The starting design is an antibody Fv against a bacterial DUF2188 domain-containing protein. Every structure and outcome here is computed, and no binding has been measured.

Target: MTNSYAPEVQCDHSGKWYGNALRFASESEAQKNVRDLASRWTLVHNTRVVPSEDPPNYRWDDTLGLVRITGGDDKHVAPDHTATL

Starting design: VH: DVQLQESGPSLVKPSQTLSLTCSVTGDSITLYFWSWIRKFPGNRLEYMGYVLLNGDTIYNPSLKSRISITRDTSKNQYYLDLNSVTTEDTATYYCANDYSSYWGQGTLVTVSA VL: DIVLTQSPATLSVTPGNSVSLSCRASQSVGRFLHWYQQKSHESPRLLIKYASERASGIPSRFRGRGRGTRFRLSINSVETEDFGMYFCQQTYDNPITFGGGTKLEIK

Structure prediction before any mutation:
């Protein structure tokens, strides 16, 4: 079941895609966000938007950019890594 | 308005672990990519590695057995651990994001007996 | 690793004159070649991204060109604030690498 759309990027030629905590209600918003990321982050080789089961947490405003929606959270973000030493 | 600040010891003994903290204000570290770069004496720059948007890491292969980059999203900090250092690891260490010109001021770490 | 070779190592120029700095890659990096400036006692500053796009706030006297293996950074009418180190960086493949730098100094 699709509840949101998530931006993803490739950072090299490995074919691996990487995502973040952002989940947009519409594909159009996610595309705007991932294009903005690619324009700012020099490691971005390719972009895509994928459907997600997670609830939306941000919207894209054409003037303000990223805006957190009321009640949005990032519970789907992986736990922090800690050094083994 | 993103700001980055490196902190940690300025002197580390050989064979020890070099541990640095990057404190980030202005944006959540979960939204962007964050990296460690170092500058050796003689102006050579080396990209050490970065933490990805999902928390996974990509390391320079020359450091892969010794390097660990981690984060603490509740403190909005990310960390560098470099194991088994030698005098050749003496450098100025920078934390940075790839969002145009957001580098920390840099911190010199000297590895000496 | 992709090796970036910058030339010349040092470039002496009188303010008001124009210069061109070279960066050559050991293999094609497409447009994934970026330029940084670092002045004494400062952190590096991104000047040009993706070979030719000026970063935010960078004056128009800085221009980049190139694709593949050969890249140049031009500075028209050098100002006294432009002196310092210039590095190219590729983000085409891991590991990300930098050139050895060109020092721009007053003649």
């Amino acid at each position: 079941m699709t509840n949101s759309y998530a931006p993803e990027v490739q950072c090299d030629h490995s074919g691996k895609w990487y995502g973040n905590a952002l989940r947009f209600a519409s594909e159009s918003e996610a595309q705007k966000n991932v294009r903005d990321l690619a324009s700012r982050w020099t490691l971005v080789h390719n972009t895509r938007v994928v459907p997600s089961e997670d609830p939306p947490n941000y919207r894209w405003d054409d003037t303000l950019g990223l805006v957190r929606i009321t009640g949005g959270d990032d519970k789907h973000v992986a736990p922090d890594h800690t050094a083994t030493l | 308005d993103v700001q980055l600040q490196e902190s940690g010891p300025s002197l580390v003994k050989p064979s020890q672990t070099l541990s640095l903290t990057c404190s980030v204000t202005g944006d959540s570290i979960t939204l962007y990519f964050w990296s460690w770069i170092r500058k050796f004496p003689g102006n050579r720059l080396e990209y050490m590695g970065y933490v990805l948007l999902n928390g996974d890491t990509i390391y320079n292969p020359s450091l892969k057995s010794r390097i660990s980059i981690t984060r603490d999203t509740s403190k909005n900090q990310y960390y560098l651990d470099l194991n088994s250092v030698t005098t050749e690891d003496t450098a100025t260490y920078y934390c940075a994001n790839d969002y145009s010109s957001y580098w920390g001021q840099g911190t010199l770490v000297t590895v000496s007996a | 690793d992709i090796v970036l070779t910058q030339s010349p190592a040092t470039l002496s120029v009188t303010p008001g004159n124009s210069v061109s700095l070279s960066c050559r890659a050991s293999q094609s990096v497409g447009r994934f070649l970026h330029w940084y400036q670092q002045k004494s006692h400062e952190s590096p500053r991104l000047l040009i991204k993706y070979a030719s796009e000026r970063a935010s706030g960078i004056p128009s006297r800085f221009r980049g060109r190139g694709r593949g293996t050969r890249f140049r950074l031009s500075i028209n009418s050098v100002e006294t604030e432009d002196f310092g180190m210039y590095f190219c960086q590729q983000t085409y493949d891991n590991p990300i690498t930098f050139g050895g730098g060109t020092k721009l100094e007053i003649k």

Numbering runs sequentially along each chain. Binder residues carry VH or VL, and all others belong to the target. The Fv sits over Trp41, Thr42 and Leu43, near a helix spanning Asp36 to Arg40. VH also reaches Tyr18 through Asn20, while VL meets His13 and His45. Each mutant is compared with the parent sequence, the best design so far.

VH Asp98, in CDR-H3, lies against Trp41 and hydrogen-bonds to it. What does VH D98K do?

Result: Predicted binding is reduced. The mutant has no reliable pose, so its contacts cannot be read, though a positive charge may be unwelcome near Arg40.

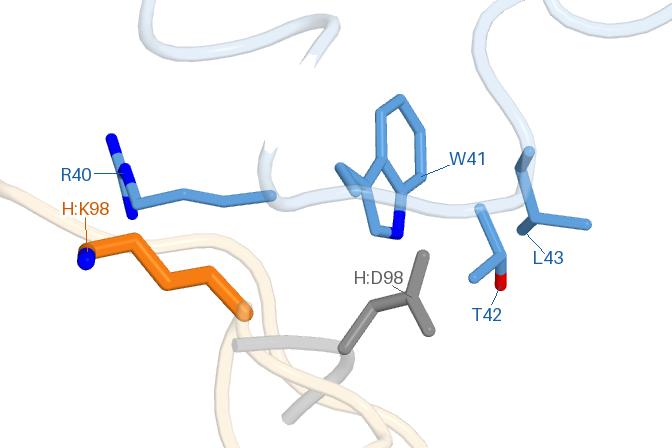
VH D98K laid onto the parent's pose near Arg40 and Trp41, with the old side chain gray, the new one orange and target residues blue. Dashes in these pictures mark polar contacts in a single prediction; only those that persist from model to model count as bonds in the text.

VH Leu53, in CDR-H2, rests on Gly19 and Asn20. How does VH L53I compare?

Result: Predicted binding is essentially unchanged. Isoleucine trades Gly19 for Trp41, while contacts with Leu22 and Val9 disappear elsewhere. Either branching pattern seems acceptable.

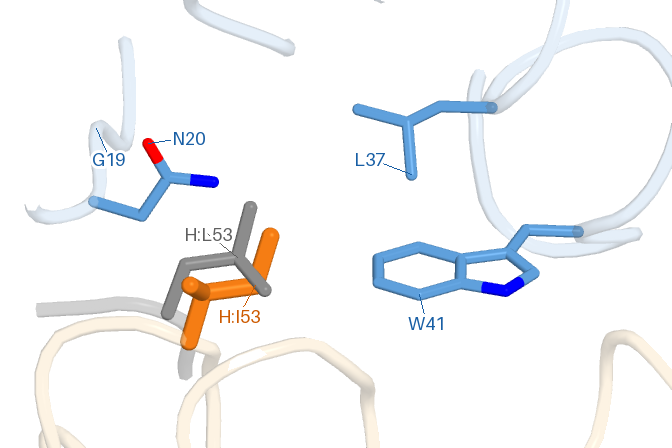
VH L53I with Gly19, Asn20 and Trp41.

VH Leu52 touches Tyr18, and VL Tyr50, in CDR-L2, hydrogen-bonds to the backbone of Ala38 and Trp41. What follows from VH L52I with VL Y50F?

Result: Predicted binding is improved, and both mutations enter the parent sequence. VH Ile52 keeps Tyr18, VL Phe50 lies against Trp41 and Thr42, and VH Tyr99 gains Trp41. Nonpolar contact may compensate for the lost hydrogen bonds, but neither mutation can be credited alone.

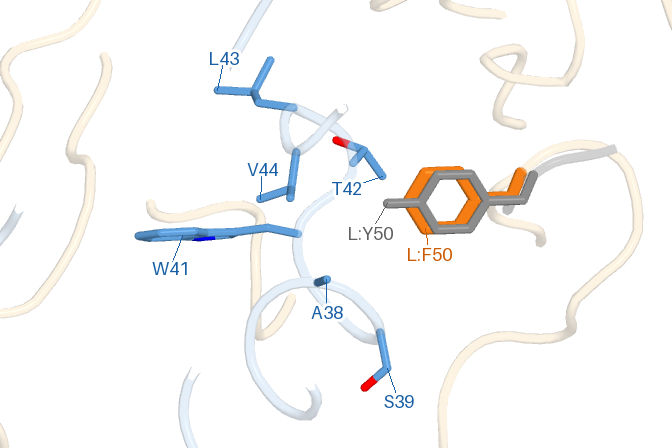
VL Y50F with Ala38, Trp41 and Thr42.

VH Ile52 now touches Tyr18, and VH Leu53 spans Tyr18 to Asn20. What about VH I52L with VH L53F?

Result: The predicted effect is neutral. VH Leu52 retains Tyr18, and the phenylalanine additionally reaches Val9 and Trp41. A backbone hydrogen bond from VH Thr30 to Ala21 is lost, possibly offsetting the broader contact.

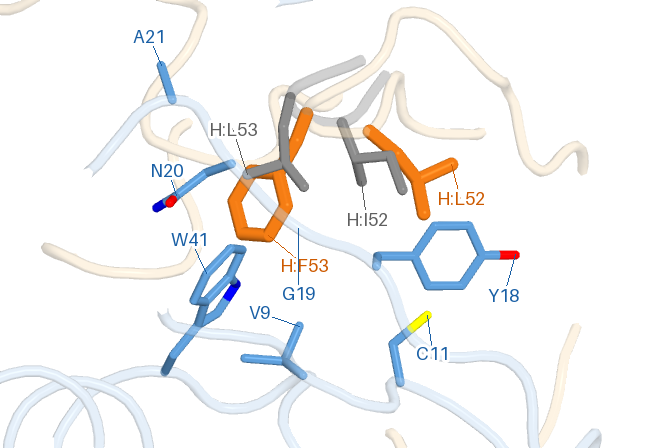
VH I52L and L53F with Val9, Tyr18, Asn20 and Trp41.

VH Leu31, in CDR-H1, touches Leu22 and Tyr58, and its backbone bonds to Asn20. VL Phe50 covers Trp41 and Thr42. How does VH L31Y with VL F50N fare?

Result: The pair is expected to reduce affinity. The pose shifts, VH Tyr31 meets Leu66 instead, and VL Asn50 finds no stable partner. VH Thr30 also loses its contacts. Extra bulk at one site or the missing ring at the other could be responsible.

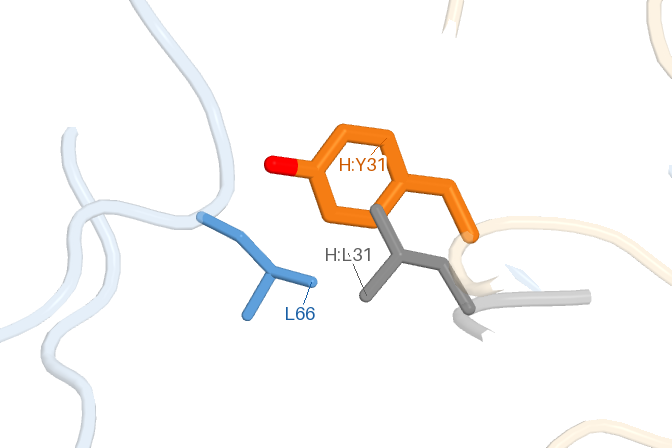
VH L31Y near Leu66, with the old binder laid onto the new pose.

VH Thr30 hydrogen-bonds to Ala21 and Asp74 and touches Val77. What happens when VH T30H is combined with VL F50P, which replaces the ring against Trp41 and Thr42?

Result: Predicted binding is reduced, and the pose moves. Histidine keeps only Asp74, and proline makes no lasting contact. Both mutants lacking a ring at VL 50 have fallen back, suggesting that it matters, though each carries another mutation.

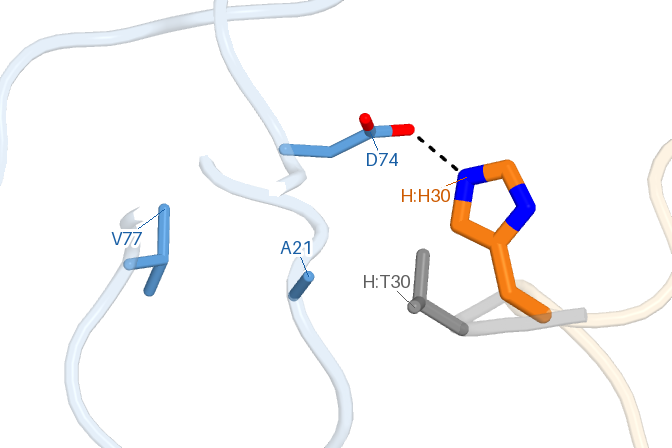
VH T30H with Ala21, Asp74 and Val77.

VH Leu53 lies along Tyr18 to Asn20, whereas VH Thr57, also in CDR-H2, has no steady partner. What is the effect of VH L53F with VH T57A?

Result: The predicted effect is positive, and both are carried forward. Phenylalanine again adds Val9 and Trp41, and VH Asp98 picks up Leu43, although VH Thr30 loses its hydrogen bonds. VH Ala57 has no steady contact either. Since L53F brought no gain alongside I52L, the benefit may depend on its neighbors.

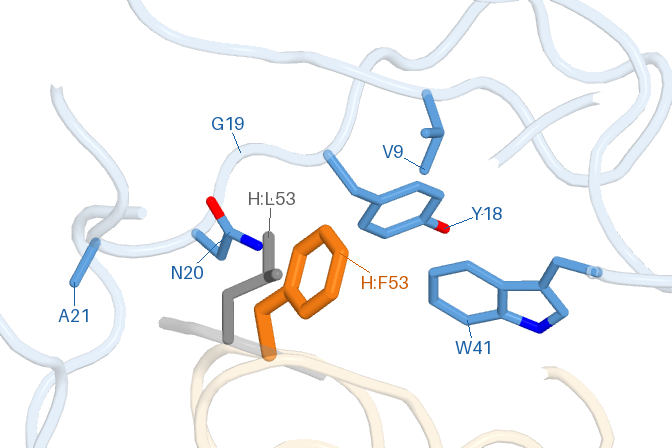
VH L53F with Val9, Tyr18, Asn20 and Trp41.

VH Leu31 contacts Asn20 and Leu22, and VH Asp98 sits against Leu43. What do VH L31A and VH D98Y do together?

Result: Predicted binding is greatly reduced. In a shifted pose, alanine only grazes Trp41, tyrosine keeps Leu43, and VH Phe33 and VH Tyr99 lose Tyr18 and Leu37, respectively. Lost leucine contacts, crowding by the new ring, or both may be to blame.

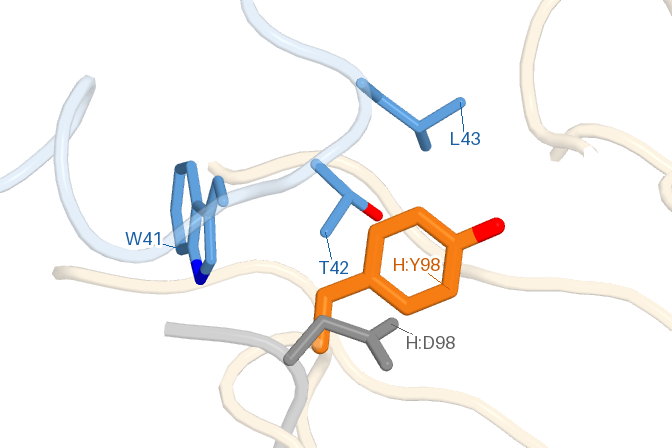
VH D98Y with Trp41, Thr42 and Leu43.

What if VH D98R alone replaces the aspartate beside Leu43?

Result: The predicted effect is strongly negative. The arginine comes close to Arg40, suggesting charge repulsion. That fits lysine too, while the tyrosine mutant leaves open that size also matters.

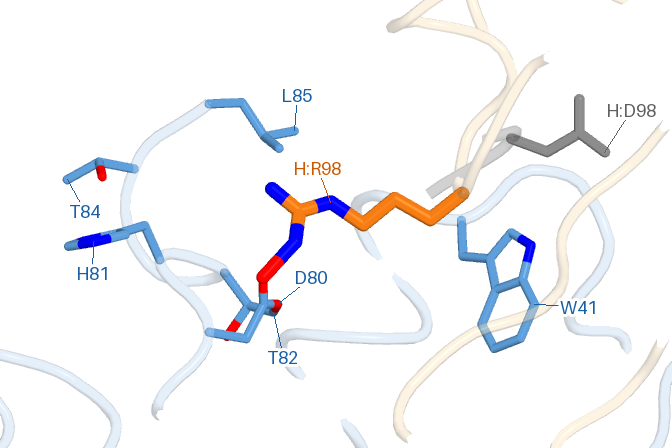
VH D98R with Trp41, Asp80 and His81, the old binder laid onto the new pose.

VH Tyr99, in CDR-H3, hydrogen-bonds to Asp36 and Arg40 and lies across them, Leu37 and Trp41. How does VH Y99L perform?

Result: It is expected to reduce affinity. Leucine keeps Arg40 and Trp41, with a backbone hydrogen bond to the former, but misses Asp36 and Leu37. It probably covers too little of the helix.

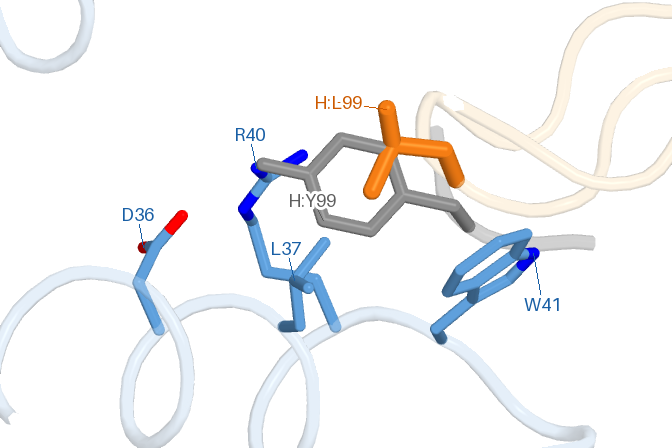
VH Y99L with Asp36, Leu37, Arg40 and Trp41.

VL Lys49, in the framework, bonds to the backbone of Ser39. What comes of VL K49R with VH Y99F, which removes the hydroxyl from the ring on the helix?

Result: Predicted binding is about the same. Phenylalanine keeps the tyrosine's packing without its hydrogen bonds, and VL Arg49 bonds to the backbone of Arg40. The ring appears to matter more than the hydroxyl, unless the arginine masks a loss.

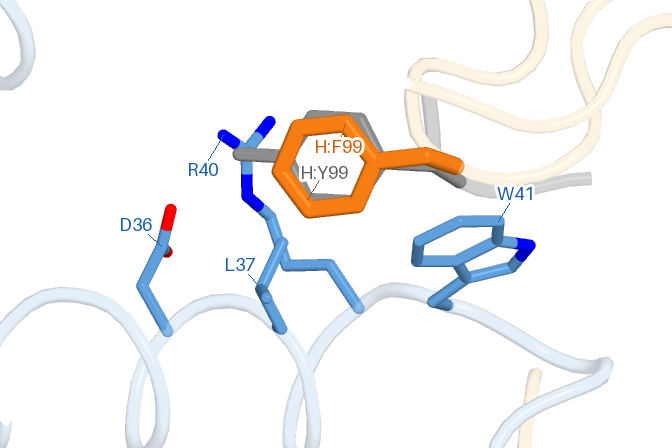
VH Y99F with Asp36, Leu37, Arg40 and Trp41.

VH Ser100, in CDR-H3, only brushes Arg40. What does VH S100Y change?

Result: This mutation is expected to enhance affinity and joins the parent sequence. Tyrosine also makes only marginal contact with Arg40, so the contacts do not explain the gain.

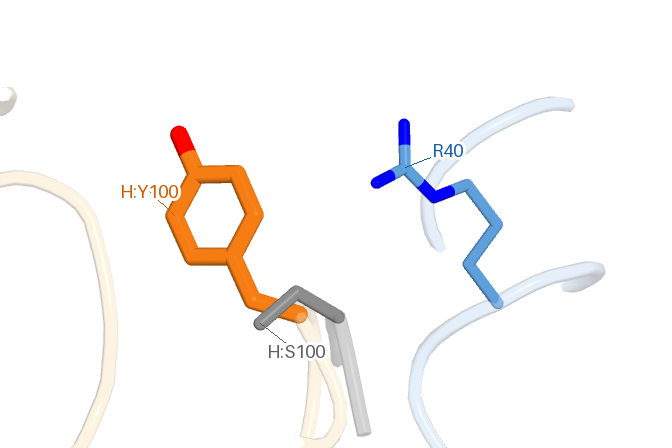
VH S100Y with Arg40.

VH Phe33, in CDR-H1, touches Cys11, Tyr18 and Trp41, and VL Phe50 now rests on Thr42. How does VH F33A with VL F50Y compare?

Result: Predicted binding is sharply reduced. Alanine retains only Trp41. VL Tyr50 recovers its backbone hydrogen bonds, and VH Asp56 gains a salt bridge to Lys16, but these do not compensate. Losing the VH ring is the likelier cause, though it is not tested alone.

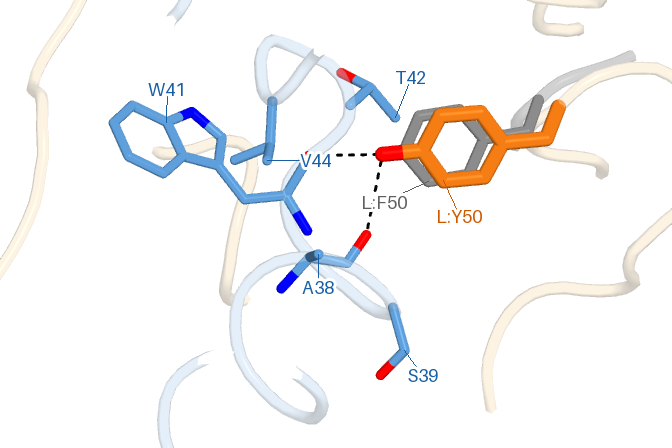
VL F50Y with Ala38, Trp41 and Thr42.

With VH Leu31 on Asn20 and Leu22, and VH Tyr99 along the helix, what follows from VH L31D and VH Y99M?

Result: The predicted effect is strongly negative, and the pose shifts. Aspartate leaves Leu22 and scarcely reaches Asn20 or Trp41. Methionine, like leucine earlier, misses Asp36 and Leu37. Both mutations give up nonpolar contact, which may explain the drop.

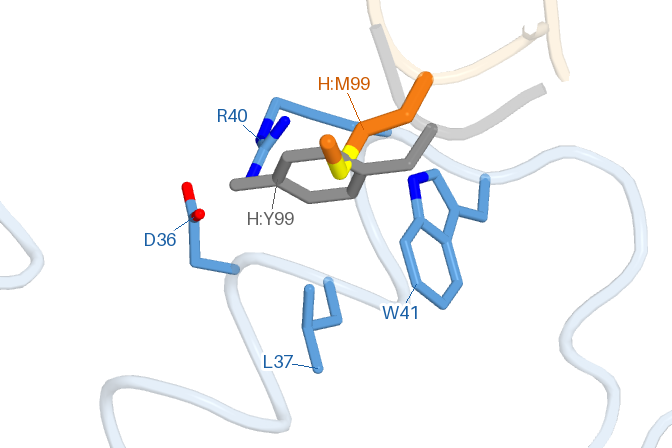
VH Y99M with Asp36, Leu37, Arg40 and Trp41.

VH Ile52 still touches Tyr18. What does VH I52L do by itself?

Result: Predicted binding is effectively unchanged. Leucine keeps Tyr18, and the backbone of VH Gly55 gains a hydrogen bond to His81. The isomers seem interchangeable here, hinting that the earlier paired gain owed more to VL Y50F.

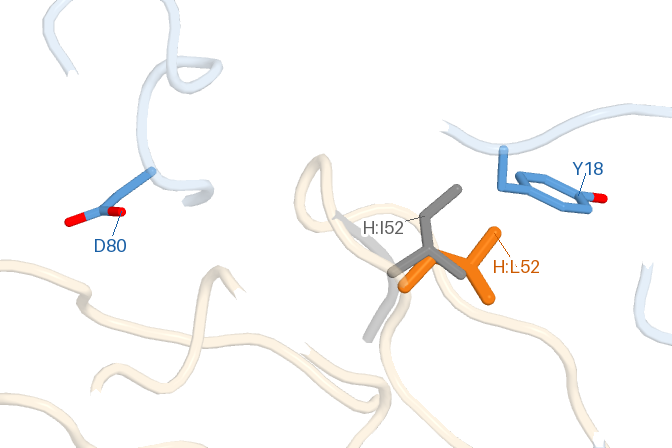
VH I52L with Tyr18 and Asp80.

VH Tyr100 skims Arg40, and VL Asn94, in CDR-L3, has no stable contact. What about VH Y100F with VL N94H?

Result: The predicted effect is neutral. Phenylalanine remains peripheral, and histidine touches and hydrogen-bonds to Asp12, while VH Tyr32 loses Trp41. A new hydrogen bond does not guarantee a net gain.

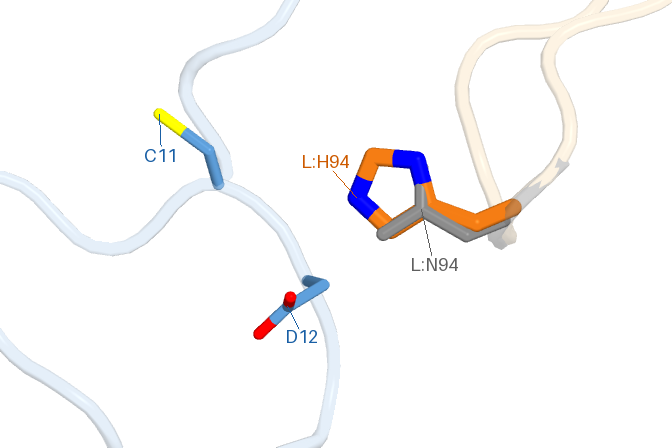
VL N94H with Cys11 and Asp12.

VH Ser28, in CDR-H1, grazes Asp74, while VH Phe53 spans Val9, Tyr18 to Asn20, and Trp41. How do VH S28H and VH F53T fare?

Result: Predicted binding stays about level. Histidine remains at the fringe of Asp74. Threonine touches Asn20 and bonds to the backbone of Gly19, perhaps making up for the lost ring.

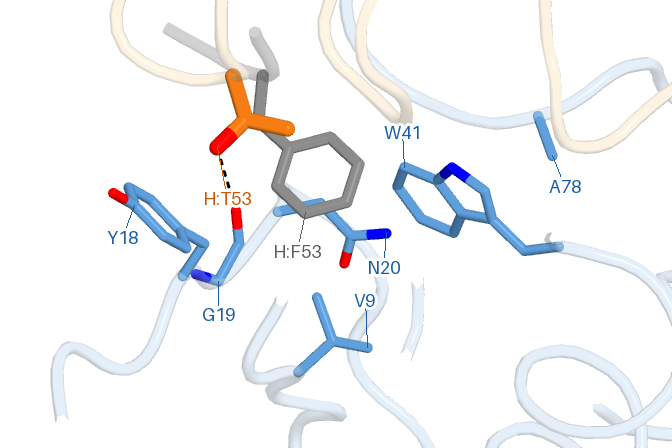
VH F53T with Tyr18, Gly19, Asn20 and Trp41.

The best design overall is the VH S100Y mutant, which also carries VH L52I, L53F and T57A and VL Y50F. Its modelled interface is confident, and predicted binding is greatly improved over the start.

Final design: VH: DVQLQESGPSLVKPSQTLSLTCSVTGDSITLYFWSWIRKFPGNRLEYMGYVIFNGDAIYNPSLKSRISITRDTSKNQYYLDLNSVTTEDTATYYCANDYYSYWGQGTLVTVSA VL: DIVLTQSPATLSVTPGNSVSLSCRASQSVGRFLHWYQQKSHESPRLLIKFASERASGIPSRFRGRGRGTRFRLSINSVETEDFGMYFCQQTYDNPITFGGGTKLEIK

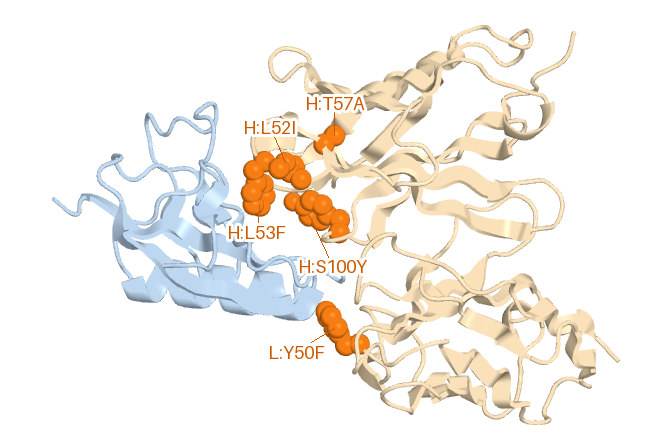
The final complex, with the target pale blue, the binder pale orange and side chains that differ from the start as orange spheres.

The predictions favor a binder that surrounds Trp41 and its neighbors with aromatic rings: tyrosine or phenylalanine at VH 99 along the helix, phenylalanine at VH 33 beside Cys11 and Tyr18, and phenylalanine at VL 50 on Thr42. They also favor leucine at VH 31 against Leu22. The evidence for VH 31, VH 33 and VL 50 comes only from paired mutations. VL Thr91 and VL Tyr92 hold Thr42, His45 and His13 through hydrogen bonds, but are never varied.

A ring at VH 100 is favored for reasons that remain unclear. VH 52 accepts leucine or isoleucine against Tyr18, and VH 53 tolerates several shapes. Aspartate is best kept at VH 98. The predictions argue against positive charge there, near Arg40, and against replacing the rings at VH 33, VH 99 or VL 50 with smaller or non-aromatic side chains.